User: The target is a type III effector protein from Streptomyces.

Target sequence: MTRPEALAAVLTDLRAHQVDPGPDGFFTALRHIDLLGHLALRFTADAHHLLSEEIPTTNPAQDALRSSRAAATIGRALAHYTQALPALTKVSDPASRTTINAQLEAIPHHSALRRHLDAAQRTLDEARIELTGAVPPLPTRKASADAKPPATPRPLHRRGL

Starting minibinder: SNYDFSKGAGEPFPAEFVIDWLEDKAEENPDNPKLVEGISQAVDALEYGAVSSDAIIKKFAYALVKKLGLSDDDFEDMVEDVRRKARQ

The two are predicted to dock like this:
Amino acid sequence: MTRPEALAAVLTDLRAHQVDPGPDGFFTALRHIDLLGHLALRFTADAHHLLSEEIPTTNPAQDALRSSRAAATIGRALAHYTQALPALTKVSDPASRTTINAQLEAIPHHSALRRHLDAAQRTLDEARIELTGAVPPLPTRKASADAKPPATPRPLHRRGL
Amino acid sequence: SNYDFSKGAGEPFPAEFVIDWLEDKAEENPDNPKLVEGISQAVDALEYGAVSSDAIIKKFAYALVKKLGLSDDDFEDMVEDVRRKARQ
């Protein structure tokens, strides 16, 4: 499996298995953290291999750099997952659902959880695009990191079209 | 809560239409960043299924409207909008 295919498979798994409040959501978060950690280790090992061995590729230093950058970007996605855990803990406490006031007080924690999980997916999608060498811009423009990531659809959120 | 929830008891109150009303309210008030942010956080919570039944959702929606600084008239507008959408 190529590096882009491995990253795409992990991103597909993240999208297919939602991190919902509760023990099942914690298990899902643990699984995703494990997948991301293994992927970062693989991309680091690939960079080491490309620089250390006689690999028949045109530019092994460039390929090693791509793999190292992808590992760094996966690290940013992993940080988002772990930063979501305090919010996941608070919304997973049954006490957060027992009264309307507790539910209102939990709103910022639901939002923090959503924002970190969405950011992790956007970060991985950036890594996937960069790793493929994708998409020459129209003539020239890099001033923007200008291919902004696509908006990540939420499972229950309605986009107003 | 001072609102009389016995009126309209049993009527559908889907969270989906509450979310739609809240998002429209935020779009109508782009110059009120506190309201826009409060609505964004509330929509996140509703989408995660923080509330699970129509009766509980309606009581939650009233308390939320008041916490956001909106009026009882705003809540009545939400109820009427949700009722219209739930007919179809």
């Amino acid at each position: 499996m190529t590096r882009p295919e491995a990253l795409a498979a992990v991103l597909t798994d993240l999208r297919a298995h939602q991190v919902d409040p509760g023990p099942d959501g914690f298990f899902t978060a643990l699984r995703h953290i494990d997948l991301l950690g293994h992927l970062a280790l693989r991309f680091t090992a690939d960079a080491h291999h490309l620089l250390s061995e006689e690999i028949p590729t045109t530019n092994p230093a460039q390929d090693a750099l791509r793999s190292s950058r992808a590992a760094a970007t996966i690290g940013r996605a992993l940080a988002h997952y772990t930063q979501a855990l305090p919010a996941l803990t608070k919304v997973s406490d049954p006490a957060s659902r027992t009264t309307i006031n507790a539910q209102l007080e939990a709103i910022p924690h639901h939002s923090a959880l959503r924002r970190h999980l969405d950011a992790a997916q956007r970060t991985l999608d950036e890594a996937r695009i960069e790793l493929t060498g994708a998409v020459p811009p129209l003539p020239t423009r890099k001033a923007s990191a200008d291919a902004k990531p696509p908006a990540t659809p939420r499972p229950l959120h309605r986009r107003g079209l | 809560s001072n609102y009389d929830f016995s009126k309209g008891a049993g009527e559908p109150f889907p969270a989906e239409f509450v979310i739609d009303w809240l998002e429209d309210k935020a779009e109508e008030n782009p110059d009120n960043p506190k309201l826009v942010e409060g609505i964004s956080q509330a929509v996140d919570a509703l989408e995660y299924g923080a509330v699970s039944s129509d009766a509980i959702i309606k009581k939650f929606a009233y308390a939320l409207v008041k916490k956001l600084g909106l009026s009882d008239d705003d809540f009545e507008d939400m109820v009427e909008d949700v009722r219209r959408k739930a007919r179809q």

All structures and outcomes here come from computation, and none from measurement. What does Y48->F + A50->I do to the binder?

Expert: Predicted affinity is higher, and this variant becomes the running best. In the binder's second helix, Y48 rests against target P21 and R114. F48, which lacks the hydroxyl, keeps those contacts and also reaches H110 and L113. In the following loop, A50 touches only target H110, whereas I50 also lies against Q103 and forms backbone hydrogen bonds with R97 and Q103. Both side chains become more hydrophobic, which may suit this patch, but their contributions cannot be separated.

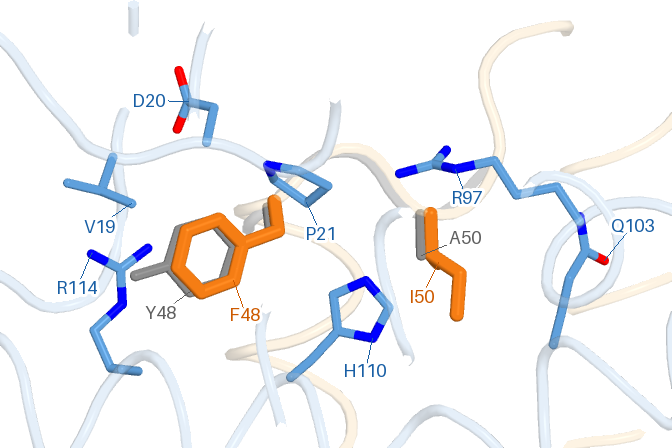
Y48->F + A50->I, with old side chains in gray, new ones in orange, and target residues including P21, Q103, H110 and R114 in blue. Each close-up shows one of several predicted models, with close polar atoms joined by dashes; the description keeps to bonds found in a majority of the models.

User: What about V51->A, in the same loop?

Expert: It is predicted to stabilize the complex and is carried forward. V51 only grazes target R97 and Q103, and A51 grazes Q103 alone. In the binder's third helix, K59 now meets target I100, and A63 takes over from L64 against target L104. The smaller loop residue may let that helix settle more favorably.

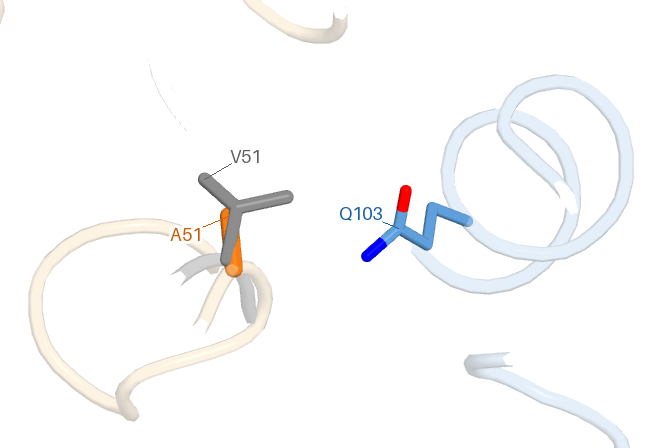
V51->A beside target Q103.

User: How does E23->D fare?

Expert: Predicted affinity is much lower, so E23 stays. This glutamate in the binder's first helix brushes target R158, while the shorter aspartate forms a salt bridge with target R154. That looks like a gain, and the contacts do not explain the drop.

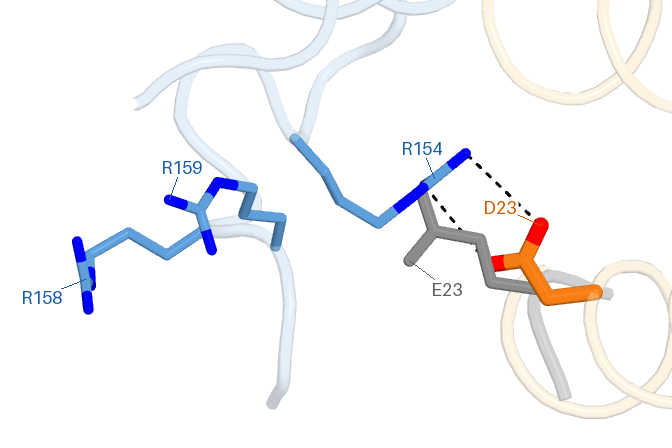
E23->D with target R154, R158 and R159.

User: And D24->K + E47->D?

Expert: The pair is predicted to stabilize the complex, and both mutations join the running best. Binder position 24, in the first helix, has no lasting contact with the target before or after. In the second helix, E47 only skims target R158, whereas D47 lies against it and forms a salt bridge with target R114. The shorter side chain may place its negative charge better, though the charge reversal at 24 could also contribute.

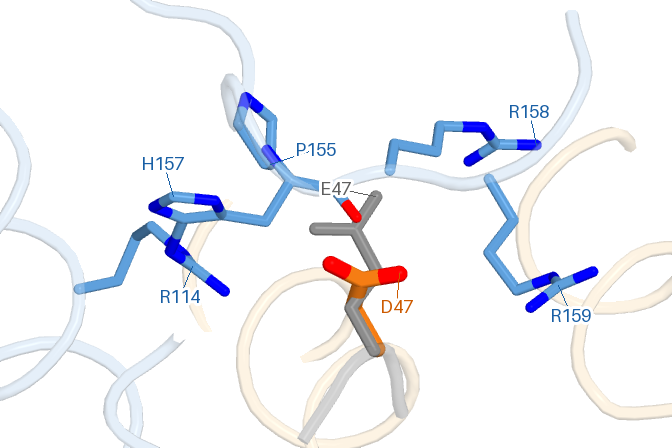
E47->D among target residues including R114 and R158.

User: What happens with I50->V?

Expert: Predicted affinity is higher, so V50 is kept. In the running best, I50 has a backbone hydrogen bond to target Q103 and sits against Q103 and H110. Valine does the same with one carbon less. It may fit the loop more comfortably, but the contacts show no reason for the gain.

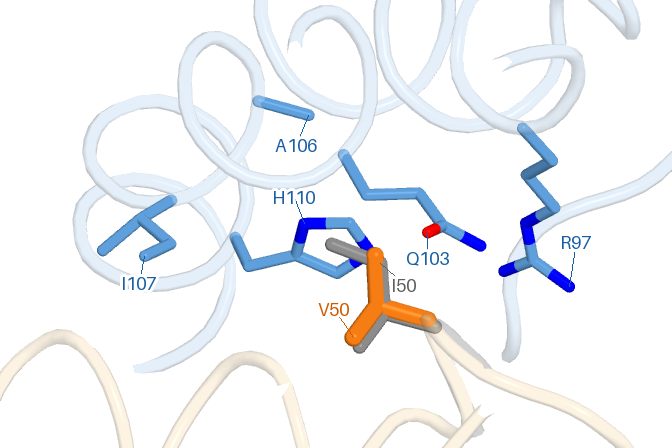
I50->V with target residues including Q103, I107 and H110.

User: What does A45->D do?

Expert: It is predicted to destabilize the complex greatly, and A45 remains. This alanine in the binder's second helix nestles against target I107 and H110. With aspartate, no reliable binding arrangement emerges, so new contacts cannot be described. A larger, charged group is probably costly to bury beside an isoleucine.

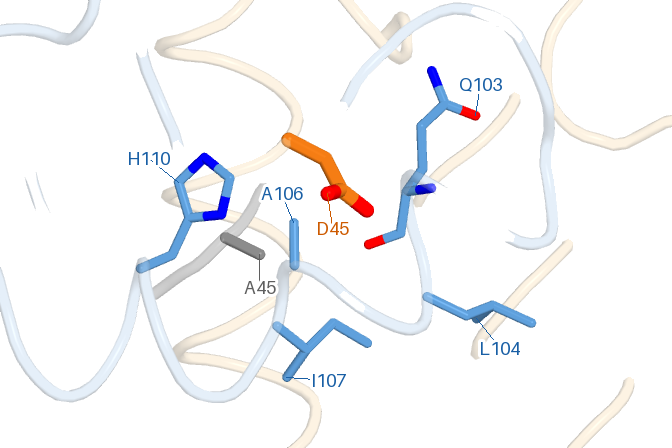
A45->D laid onto the running best's pose, near target I107 and H110.

User: How about F48->W?

Expert: Predicted affinity is far lower, and the running best keeps F48. Tryptophan retains the contacts with target P21, H110, L113 and R114, reaches L117, and hydrogen bonds to D20. Binder D44 also gains a contact with target H110. These additions do not account for the loss. Perhaps the larger ring fits only with strain.

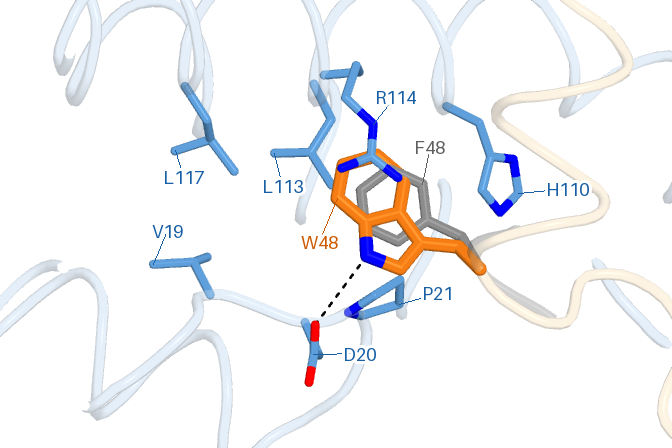
F48->W, with the old binder laid onto the new pose, near target D20, P21, H110, L113, R114 and L117.

User: What is the effect of D44->Y?

Expert: This mutation is predicted to destabilize the complex strongly and is left out. D44, in the binder's second helix, hydrogen bonds to target S111 and rests against S111 and R114. Tyrosine touches H110, S111 and R114 but loses the hydrogen bond. The binder shifts, bringing its I19 against target R158 and its K67 against target L104, while its D47 loses the salt bridge to R114. The bulky ring seems to displace useful polar interactions.

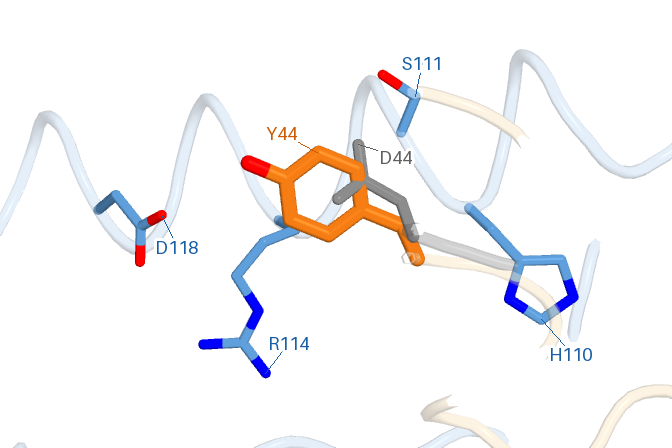
D44->Y with target H110, S111, R114 and D118.

User: What about K25->F + V50->I?

Expert: Predicted affinity is much lower, so neither is kept. Binder position 25, in the first helix, makes no persistent target contact with either residue. The binder docks differently, and I50 lies against target I107 and H110, without the contact and backbone hydrogen bond that V50 makes to Q103. The direction agrees with the earlier preference for valine, but isoleucine holds that hydrogen bond in earlier variants, so the large loss cannot be assigned to it alone.

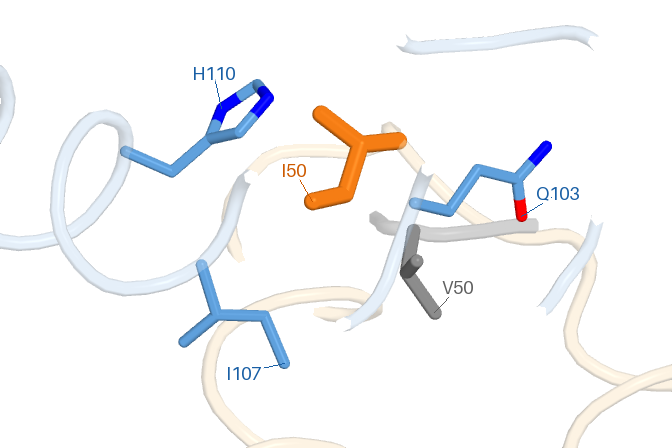
V50->I, with the old binder laid onto the new pose, near target Q103, I107 and H110.

User: And D81->E?

Expert: Predicted affinity is essentially unchanged, and D81 stays. This position in the binder's fourth helix does not engage the target with either residue, and the charge is preserved, which probably explains the indifference.

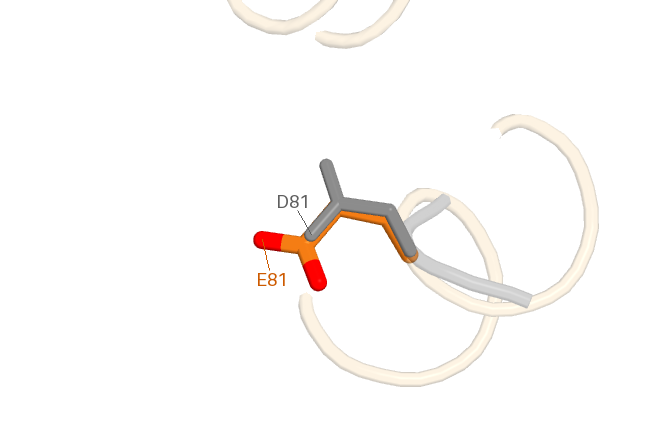
D81->E, with no target residue close enough to be drawn.

User: How does G49->A turn out?

Expert: It is predicted to destabilize the complex severely, so G49 is retained. The glycine sits in the loop after the binder's second helix and only brushes target R97. The alanine variant cannot be placed on the target with confidence. Such a faint contact explains little, but glycine allows backbone angles that alanine disfavors, and the turn between binder F48 and V50 may need them.

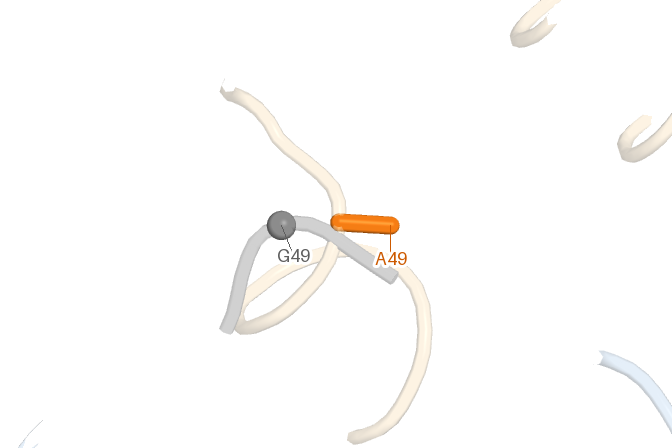
G49->A laid onto the running best's pose, with no target residue close enough to be drawn.

User: What does D44->Q give?

Expert: Predicted affinity is far lower, and D44 stays again. Where aspartate hydrogen bonds to target S111 and leans on R114, glutamine leaves the binder's placement uncertain. Glutamine and tyrosine are both longer and uncharged, suggesting that this position favors a short acidic side chain next to the arginine.

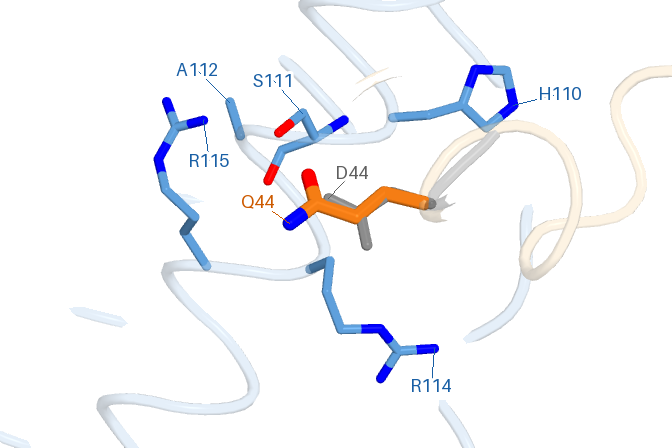
D44->Q laid onto the running best's pose, near target S111, R114 and R115.

User: What happens with K59->A?

Expert: The mutation is predicted to destabilize the complex greatly and is not carried forward. K59, in the binder's third helix, lies against target I100, while the alanine variant has no dependable docked structure. Lysine's long hydrocarbon stem probably covers the isoleucine in a way a methyl group cannot, although its charge may matter too.

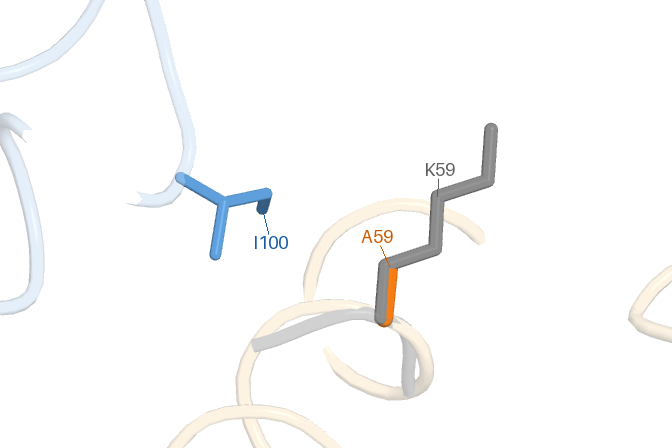
K59->A laid onto the running best's pose, beside target I100.

User: And A63->L?

Expert: Predicted affinity is much lower, so the running best keeps A63. This alanine, also in the third helix, lightly touches target I100 and L104. With leucine, the prediction settles on no clear binding mode. Although those neighbors are hydrophobic, there may be room for only a small side chain.

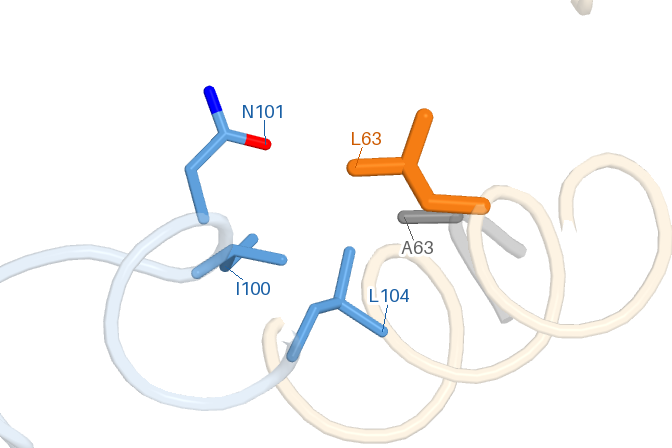
A63->L with target I100, N101 and L104.

User: What about Q41->M?

Expert: Predicted affinity is about the same, and Q41 remains. This glutamine in the binder's second helix rests on target S111. Methionine keeps that contact and adds target P108 without evident benefit, so the position may accept either a polar or a nonpolar side chain of similar length.

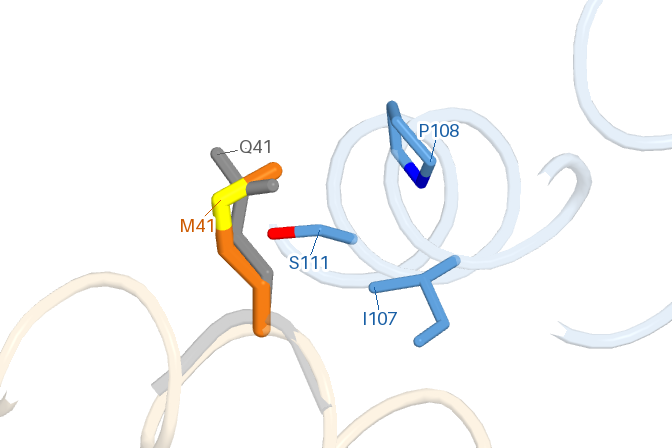
Q41->M with target I107, P108 and S111.

User: Which design is best overall, and what does this target want from a binder?

Expert: The best design carries D24->K + E47->D + Y48->F + A50->V + V51->A. Its predicted affinity is far higher than the starting binder's, and its interface is modelled with confidence.

Final sequence: SNYDFSKGAGEPFPAEFVIDWLEKKAEENPDNPKLVEGISQAVDALDFGVASSDAIIKKFAYALVKKLGLSDDDFEDMVEDVRRKARQ

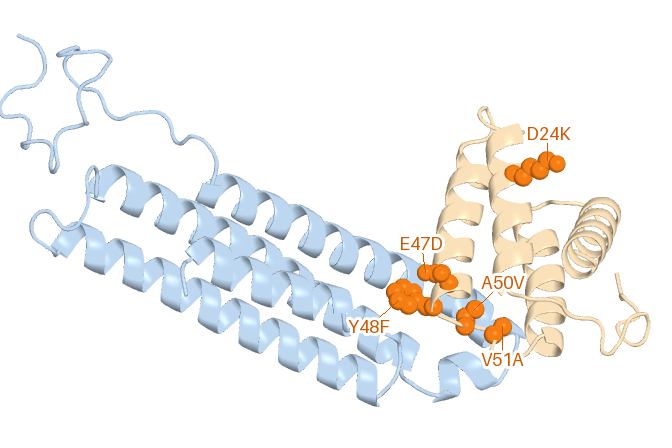
The whole final complex, with the target in pale blue, the binder in pale orange, and side chains that differ from the start as orange spheres.

The predictions favor a binder that covers the target's helical surface from I100 to R114, along with P21 in a nearby loop. For nonpolar packing, binder F48 lies against target P21, H110, L113 and R114, and binder F60, which is never varied, against Q103, L104 and I107. The long side chain of binder K59 covers target I100. At binder position 50, a compact valine is favored, touching target Q103 and H110 with a backbone hydrogen bond to Q103.

On the polar side, the predictions favor short acidic residues. Binder D44 hydrogen bonds to target S111, and binder D47 pairs with target R114, though its benefit is seen only alongside D24->K. Binder Q41 also touches S111, where methionine does about as well.

Small residues are favored at binder A45, G49, A51 and A63. The changes to avoid are a buried charge at 45, extra bulk at 49 or 63, tryptophan at 48, longer neutral residues at 44, and shortening K59 or E23. Added contacts alone do not ensure higher predicted affinity against this target.